Client: The target is a histidine kinase from Rothia, possibly just one domain of it: MSMEKFLRDIEARLASERAWDMEQDARQVARVQYSTITLDDRLLAQVGGPIRICATDMQTYEGKLEMVGEEWVSIEARGENIIIPLRGMLWWEGGIAPGRADIRPERYRMKIQLALRSLAMAREPVRLSLEGGTVSYDGVIERVGADFLELRLLNGGQYPRIYERDQYARAAYGAQGTYGQGGYGQGGYGQGASGYSRAPRGAGVRTIPLARISAVIARISR

The starting minibinder is: MDEDEAKLIQYAFDTNKRFNRLYQKLIKKIDRSSANGEDPERLEQEKKTLDDYMVEFHKENEDLD

Predicted starting complex, target first:
């Protein structure tokens, strides 16, 4: 049987089954050796259910857990898909459904690079939120390397989460145009929002190590 | 950007999403099979077949990761 026929046959048989029933799962907690249950096992049990995740950008993301990939998860929240690397996760909560030990020796999980390349190929606008939590970048992913991505910043590109001195920012604008909100203490974020931009070709493209990413936020296309 | 490469990447991404959704549904049905009256042996065989396809697909497409 071909893979495609197999997938379609099972999908058709299961098409009407969408309900999540965490209460029944909680009452069926089996006695397992919990010392063998991994974070992945617990997260896999939560797929399709509600979840709250606190990431290293100090933001809490709440929604439905859609997928557990290799060292990352995605959640769906109000028309957005939010990719969170496990390295960027501080904690999560969302239910008491028991995990199952994964005894499959060869289970494949999608690498984050494939998900990011899919966003790049679709030219999907994203917001990258970096660890530390003081800035985020708006842009389109142009390329995904082995452990980094290249983000073309959209106009404005970077918005500080907190800015206390707007009057100081106005004075800085007058001196050297937009310093890209450098007064927020997030220096080094590349000034993609230059107000006088006659930037050469390639300006506004930022190389970001994947290890620094707390969340990638994209609009769900349909 | 190469359109053929973009199609391969999108196909790999979409196929992996299908794998994940079906795997989760099968696991949950196996856990509830006695309550639902379903045959757990069929469900376990379908899960095994899915696992085998997931591994084979990854091997054939690992350069897209």
């Amino acid at each position: 049987m071909s893979m495609e026929k197999f997938l379609r046959d099972i999908e058709a048989r299961l098409a009407s089954e969408r309900a999540w029933d965490m209460e029944q799962d909680a009452r069926q907690v089996a006695r397992v050796q919990y010392s063998t249950i991994t974070l992945d096992d617990r997260l896999l049990a939560q797929v399709g259910g509600p979840i709250r995740i606190c990431a290293t950008d100090m933001q809490t993301y709440e929604g439905k857990l859609e997928m557990v990939g290799e060292e990352w998860v995605s959640i769906e929240a109000r028309g957005e898909n939010i990719i969170i690397p496990l390295r960027g996760m501080l904690w999560w909560e969302g239910g008491i459904a028991p995990g199952r030990a994964d005894i499959r020796p060869e289970r494949y999980r999608m690498k984050i690079q494939l998900a990011l390349r899919s966003l790049a190929m679709a030219r999907e606008p994203v917001r990258l939120s970096l660890e530390g939590g003081t800035v985020s970048y708006d842009g389109v992913i142009e390329r995904v390397g082995a452990d980094f991505l290249e983000l073309r910043l959209l106009n404005g590109g970077q918005y500080p989460r907190i800015y206390e001195r707007d009057q100081y920012a106005r004075a800085a604008y007058g001196a050297q145009g937009t310093y890209g909100q450098g007064g927020y203490g997030q220096g080094g974020y590349g000034q993609g929002a230059s107000g006088y931009s006659r930037a050469p070709r390639g300006a506004g493209v930022r190389t970001i190590p994947l290890a620094r990413i707390s969340a990638v936020i994209a609009r769900i296309s349909r | 950007m190469d359109e053929d490469e973009a199609k391969l990447i999108q196909y790999a991404f979409d196929t992996n999403k299908r794998f994940n959704r079906l795997y989760q549904k099968l696991i949950k049905k196996i856990d509830r099979s006695s309550a639902n009256g379903e045959d757990p042996e069929r469900l376990e065989q379908e899960k095994k077949t899915l696992d085998d396809y997931m591994v084979e697909f990854h091997k054939e497409n690992e350069d897209l990761d």

Consultant: All structures and binding outcomes here are computed predictions, not measurements.

Client: The first trial is Arg18Tyr, in the binder's first helix. How does it fare?

Consultant: It scores level with the starting design, which remains the current lead. Arginine forms salt bridges with the target's Glu4 and Glu11 and rests against Leu7. Tyrosine keeps the Leu7 contact and both packs against and hydrogen-bonds to Glu11, which may offset the lost bridges.

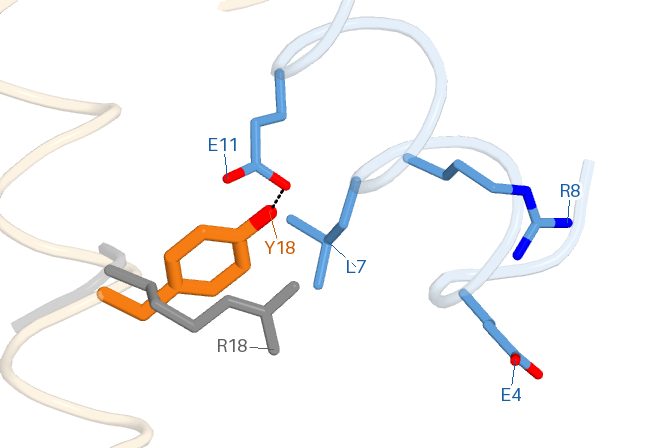
Arg18Tyr beside the target's Glu4, Leu7 and Glu11, with the old side chain gray, the new one orange and target residues blue. Dashes in these pictures mark polar contacts in a single prediction; the text counts only contacts that most of the models share.

Client: What about Leu22Asn in the first helix, with Leu43Val and Tyr53Phe in the second?

Consultant: That scores below the current lead, and its placement is too uncertain to read contacts from. Originally, Leu22 lies against the target's Leu7, Ile10 and Glu11, Leu43 grazes Arg13, and Tyr53 meets Met1, Met3 and Phe6. Polar asparagine may suit that largely greasy patch poorly, but the mutations aren't separated.

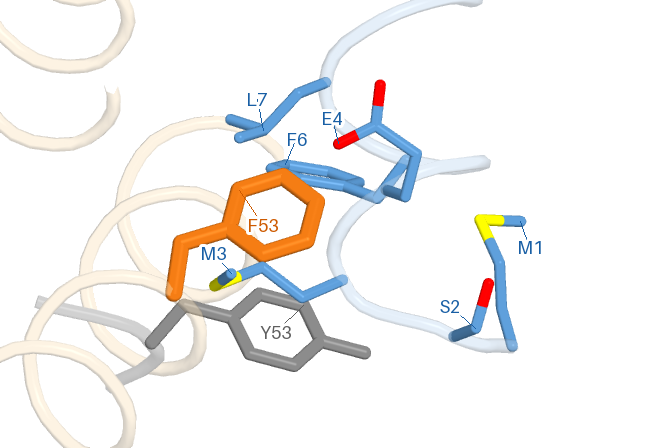
Tyr53Phe, laid onto the earlier pose, near the target's Met1, Met3 and Phe6.

Client: And Ala6Arg, Phe13His and Arg18Asn, all in the first helix?

Consultant: Together they score far below the current lead, with no reliable pose. Ala6 had touched the target's Met121, Phe13 had covered Met110, Ala115 and Ser118, and Arg18 had paired with two glutamates. Making two nonpolar contacts polar while removing salt bridges could explain the drop.

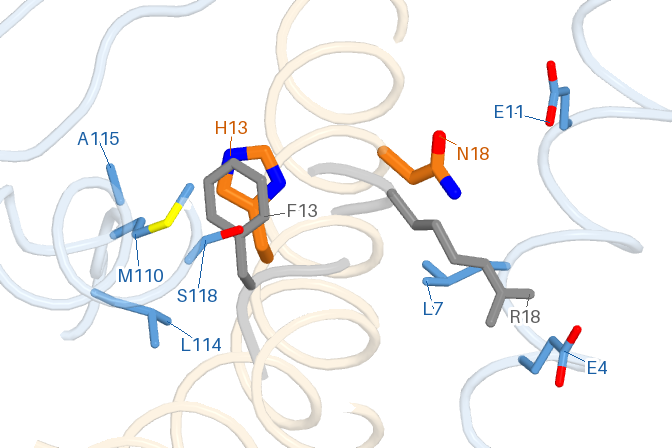
Phe13His and Arg18Asn with the target's Glu4, Glu11, Met110 and Ala115.

Client: What does Leu50Trp do in the second helix?

Consultant: It scores about the same as the current lead, though the binder sits differently. Leucine packs against the target's Phe6, whereas the bulkier tryptophan only brushes Ile103. With the pose changed, this says little about whether the original site has room.

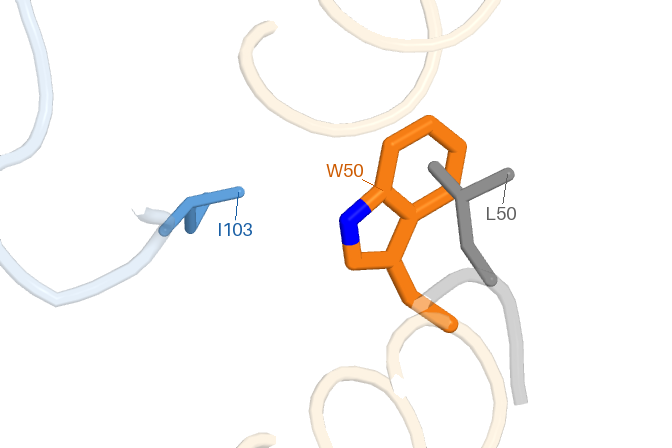
Leu50Trp near the target's Ile103, with the old binder laid onto the new pose.

Client: How about Arg42Tyr, in the same helix?

Consultant: Again the design scores level with the current lead. The binder's arginine lies against the target's Arg13, positive beside positive. Tyrosine removes that pairing but hardly reaches Arg13, so the repulsion may cost little.

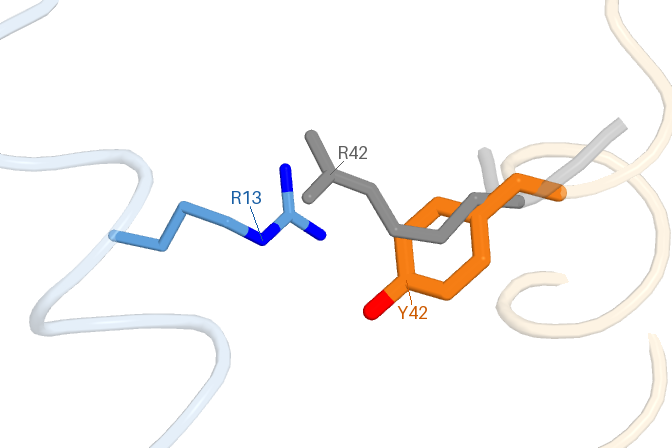
Arg42Tyr beside the target's Arg13.

Client: And Leu26Gln, in the first helix?

Consultant: It scores neither above nor below the current lead. Leucine skims the target's Leu14, and glutamine skims Ile10. Such marginal contact may be why a polar replacement is tolerated.

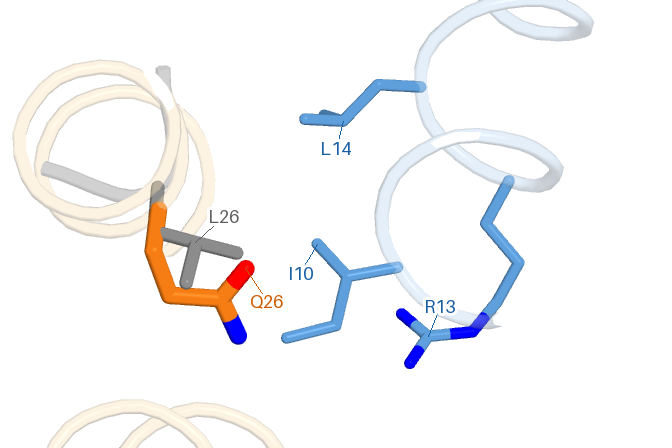
Leu26Gln near the target's Ile10 and Leu14.

Client: What happens with Met1Trp at the binder's tip, Lys28Trp in the first helix and His58Ile in the second?

Consultant: The trio scores on a par with the current lead. Binder positions 1 and 58 keep their target partners, Met121 and Tyr108. Lys28 scarcely reaches the target's Ala45 and Val47, while tryptophan lies against Met22, Asp25 and Ala97. Losses elsewhere, including binder Asp65's hydrogen bond to the target's Tyr108, may cancel that added packing.

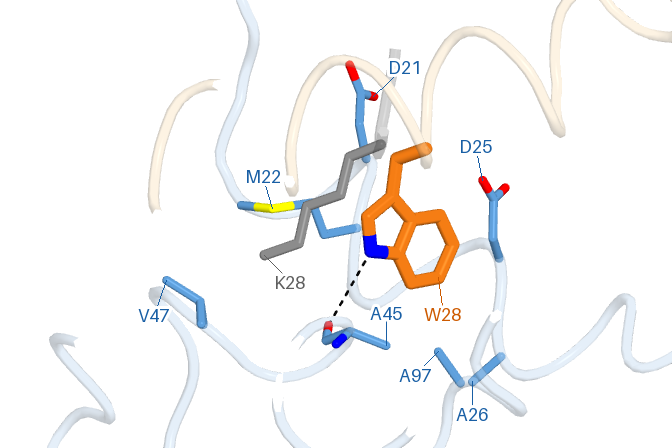
Lys28Trp with the target's Met22, Asp25, Ala45, Val47 and Ala97.

Client: What about Tyr23Arg, in the first helix?

Consultant: It scores even with the current lead. Tyrosine rests on the target's Arg107. Arginine instead forms a salt bridge with the target's Asp102 but comes close to Arg104, so attraction and repulsion may balance.

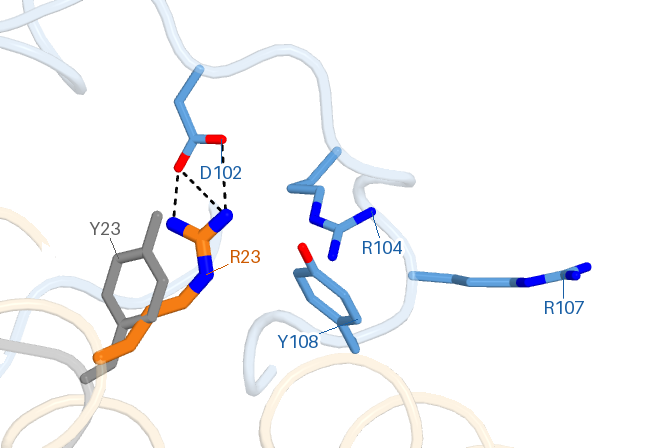
Tyr23Arg among the target's Asp102, Arg104 and Arg107.

Client: And Leu22Phe, with Glu46Gln and Thr49Ser in the second helix?

Consultant: This combination scores below the current lead. Phenylalanine keeps the target's Leu7 and Glu11 but loses Ile10. Neutral glutamine also loses Ile10, along with glutamate's salt bridge to the target's Arg13. Serine, a methyl group smaller than threonine, nearly lets go of the target's Phe6. Each loosens contact with the same target helix, so any could contribute.

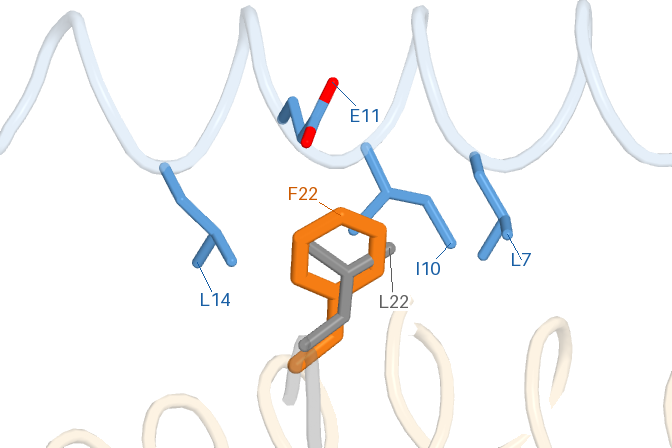
Leu22Phe against the target's Leu7, Ile10 and Glu11.

Client: How do Phe13Leu, Lys28Arg and Tyr53Phe fare together?

Consultant: They score far above the current lead, and this design replaces it, carrying all three forward. Leu13 keeps the target's Met110 and Ala115, giving up Ser118. Where lysine made only glancing contact, Arg28 hydrogen-bonds to the backbone of the target's Ala19 and packs against Trp20. Phe53, lacking the hydroxyl, loses a hydrogen bond to the target's Met1 backbone but keeps Met3 and Phe6 and adds Ser2.

The binder's first helix also gains contacts with the target's Val47, Gly48 and Met67. It may be seated better, but no single mutation can take the credit, and Tyr53Phe was also part of a losing trial.

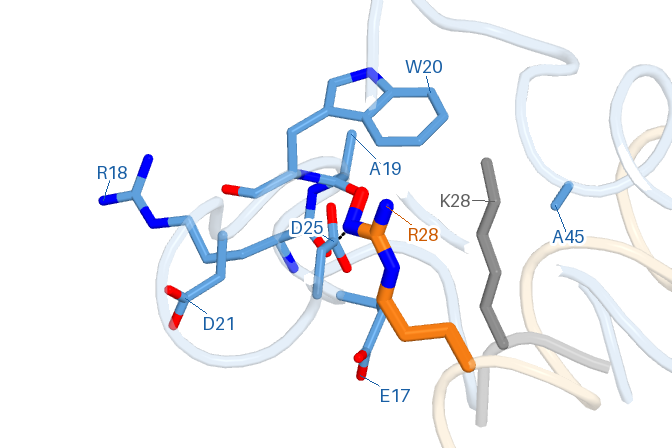
Lys28Arg near the target's Ala19, Trp20 and Asp25.

Client: From that design, what about Asp2Glu and Ile9Thr in the first helix, with Glu44Met in the second?

Consultant: The result scores below the current lead. Binder position 2 loses its faint contact with the target's Met121. Ile9 spans the target's Leu114, Arg117, Ser118 and Met121, and the smaller, more polar threonine loses Arg117. Met44 trades a salt bridge with the target's Arg100 for packing on Ile103. Either of those last two mutations could plausibly be responsible.

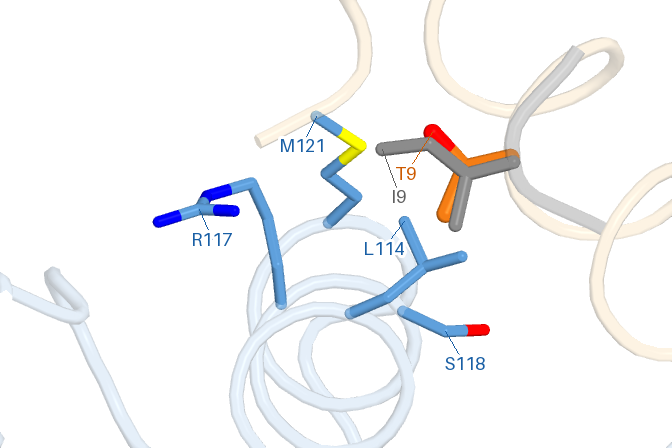
Ile9Thr with the target's Leu114, Arg117, Ser118 and Met121.

Client: And Asp52Glu and Val55Ile in the second helix, with Asp65Ser in the binder's tail?

Consultant: They score much the same as the current lead. Glu52 loses aspartate's salt bridge to the target's Arg104, and position 55 stays at the fringe of the interface. Ser65 keeps the target's Lys111 and adds Leu114. A small gain may be offsetting a small loss.

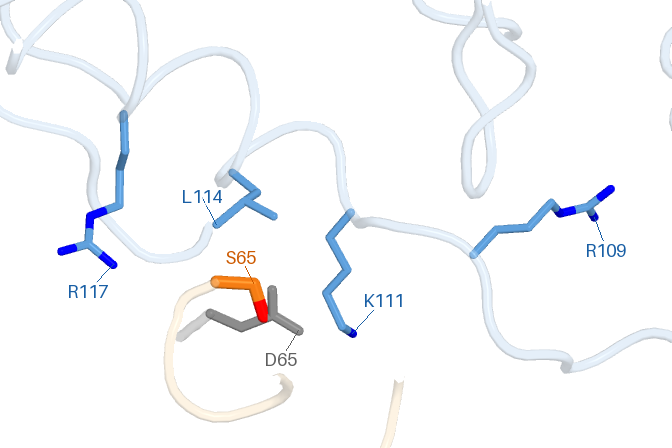
Asp65Ser beside the target's Lys111 and Leu114.

Client: What does Ala6Met do?

Consultant: It scores level with the current lead. Alanine already touches the target's Met121, and methionine extends to Ala122 as well. There seems to be room for a longer nonpolar side chain, but no predicted reward.

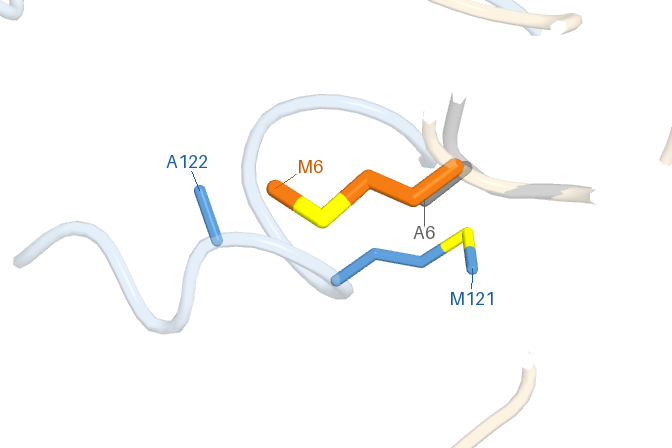
Ala6Met beside the target's Met121 and Ala122.

Client: How about Phe19Leu in the first helix, with Phe53Tyr and Val55Ile?

Consultant: That set scores below the current lead. Phe19 covers the target's Met3 and Leu7, while leucine reaches only Leu7. Tyr53 regains the hydrogen bond to the target's Met1 backbone but loses Ser2, and Ile55 settles against Glu106. Val55Ile also appeared in a neutral trial, so I would suspect the aromatic positions, without being able to choose between them.

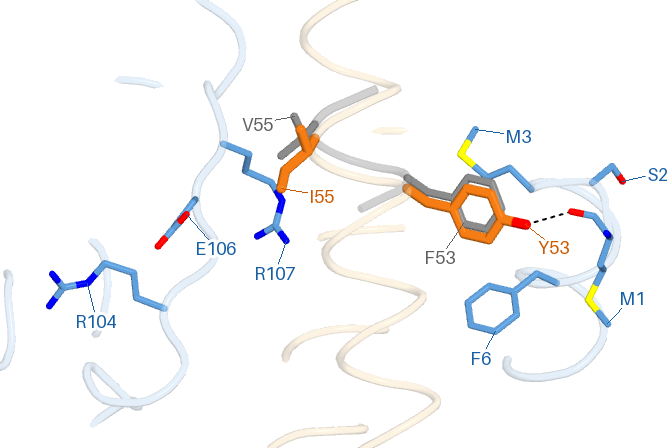
Phe53Tyr and Val55Ile with the target's Met1, Met3, Phe6 and Glu106.

Client: And Ile9Gln alone?

Consultant: It scores far below the current lead. Of isoleucine's target partners, glutamine keeps Leu114 and Ser118 but loses Arg117 and Met121. This position probably needs a branched, nonpolar side chain against the target's helix, which would also fit the decline in the trial containing Ile9Thr.

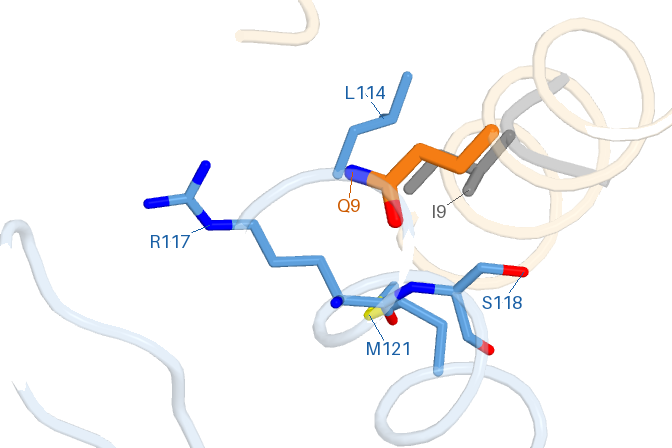
Ile9Gln with the target's Leu114, Arg117, Ser118 and Met121.

Client: What happens with Asp65Gln?

Consultant: It scores above the current lead and is carried forward as the new one. Aspartate simply rests against the target's Lys111. Glutamine keeps that contact, reaches Leu114 and hydrogen-bonds to the Lys111 backbone. Serine also reached Leu114 without a gain, albeit alongside other mutations, so the hydrogen bond may be what matters.

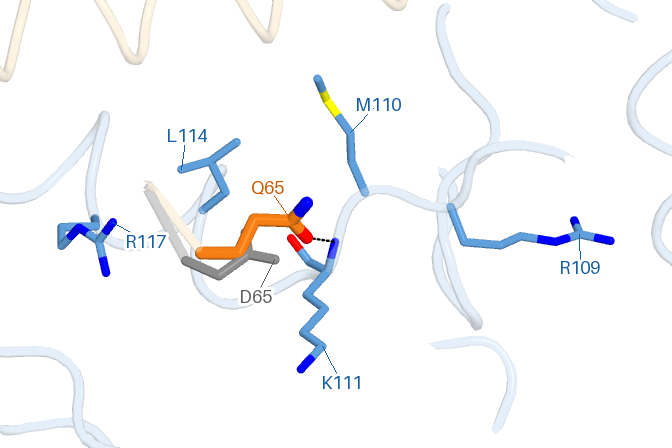
Asp65Gln beside the target's Lys111 and Leu114.

Client: What does Tyr23Arg do in this design?

Consultant: Here it scores far below the current lead, although it was neutral in the starting design. Tyr23 now packs against the target's Leu44 and hydrogen-bonds to Asp102. Arginine makes a salt bridge with Asp102 but loses Leu44, and the binder's nearby Gln24 and Ile27 lose the target's Val47 and Ala45. The tyrosine seems to have become an anchor, so the same mutation now has more to disrupt.

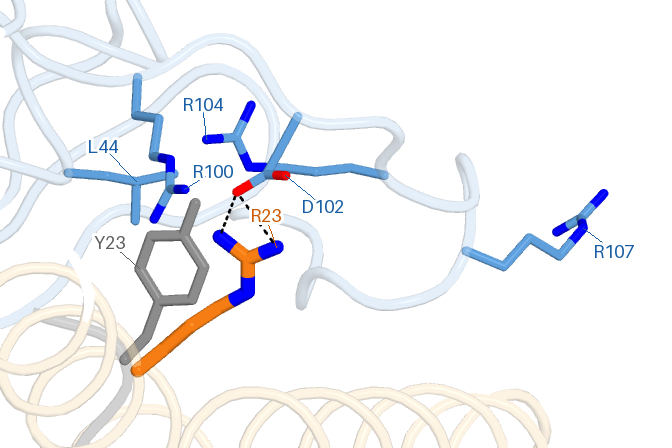
Tyr23Arg with the target's Leu44 and Asp102.

Client: And Leu43Phe, in the second helix?

Consultant: It scores below the current lead. Both side chains only graze the target's Arg13, so direct contacts don't explain it. The larger ring may shift the binder's helices, since its Glu44 loses a salt bridge to the target's Arg100 and its Arg32 loses a hydrogen bond to the target's Arg18 backbone.

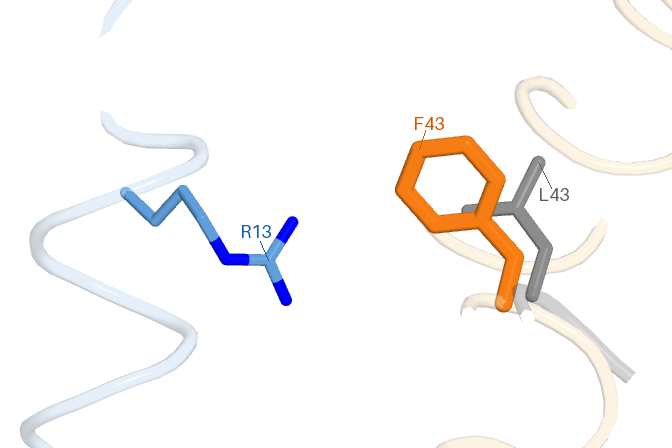
Leu43Phe near the target's Arg13.

Client: Which design comes out best overall?

Consultant: The one carrying Phe13Leu, Lys28Arg, Tyr53Phe and Asp65Gln. It scores far above the start, and its interface is predicted with confidence: MDEDEAKLIQYALDTNKRFNRLYQKLIRKIDRSSANGEDPERLEQEKKTLDDFMVEFHKENEDLQ

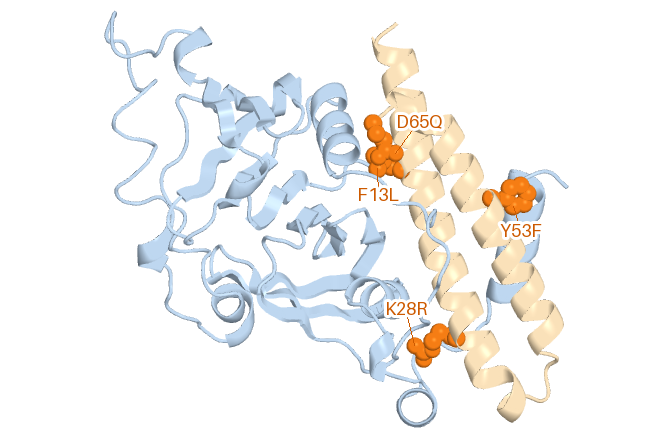
The final complex, with the target pale blue, the binder pale orange and the side chains that differ from the start as orange spheres.

Client: So what does this target want from a binder?

Consultant: The predictions favor nonpolar packing in two regions. In one, binder Ile9 meets the target's helix around Leu114 and Ser118, with Leu13 alongside on Met67, Met110 and Ala115. In the other, binder Phe19, Leu22, Leu50 and Phe53 cover the target's Met3, Phe6, Leu7 and Ile10. Between the regions, binder Tyr23 supplies a ring for the target's Leu44 and a hydroxyl for Asp102.

Around that packing, they favor long polar side chains that reach the target's backbone: binder Gln65 at Lys111 and Arg28 at Ala19. Binder Glu44 and Glu46 complement the target's Arg100 and Arg13. The evidence is firmest for Ile9, Tyr23 and Gln65, where single mutations changed the outcome; the rest relies on contacts and combined mutations.

The predictions disfavor polar residues at binder position 9, arginine in place of a well-seated Tyr23, and phenylalanine at 43. Replacing Leu22 or shrinking Phe19 also looks risky. Extra bulk at 6 or removing the like charge at 42 brings no predicted gain.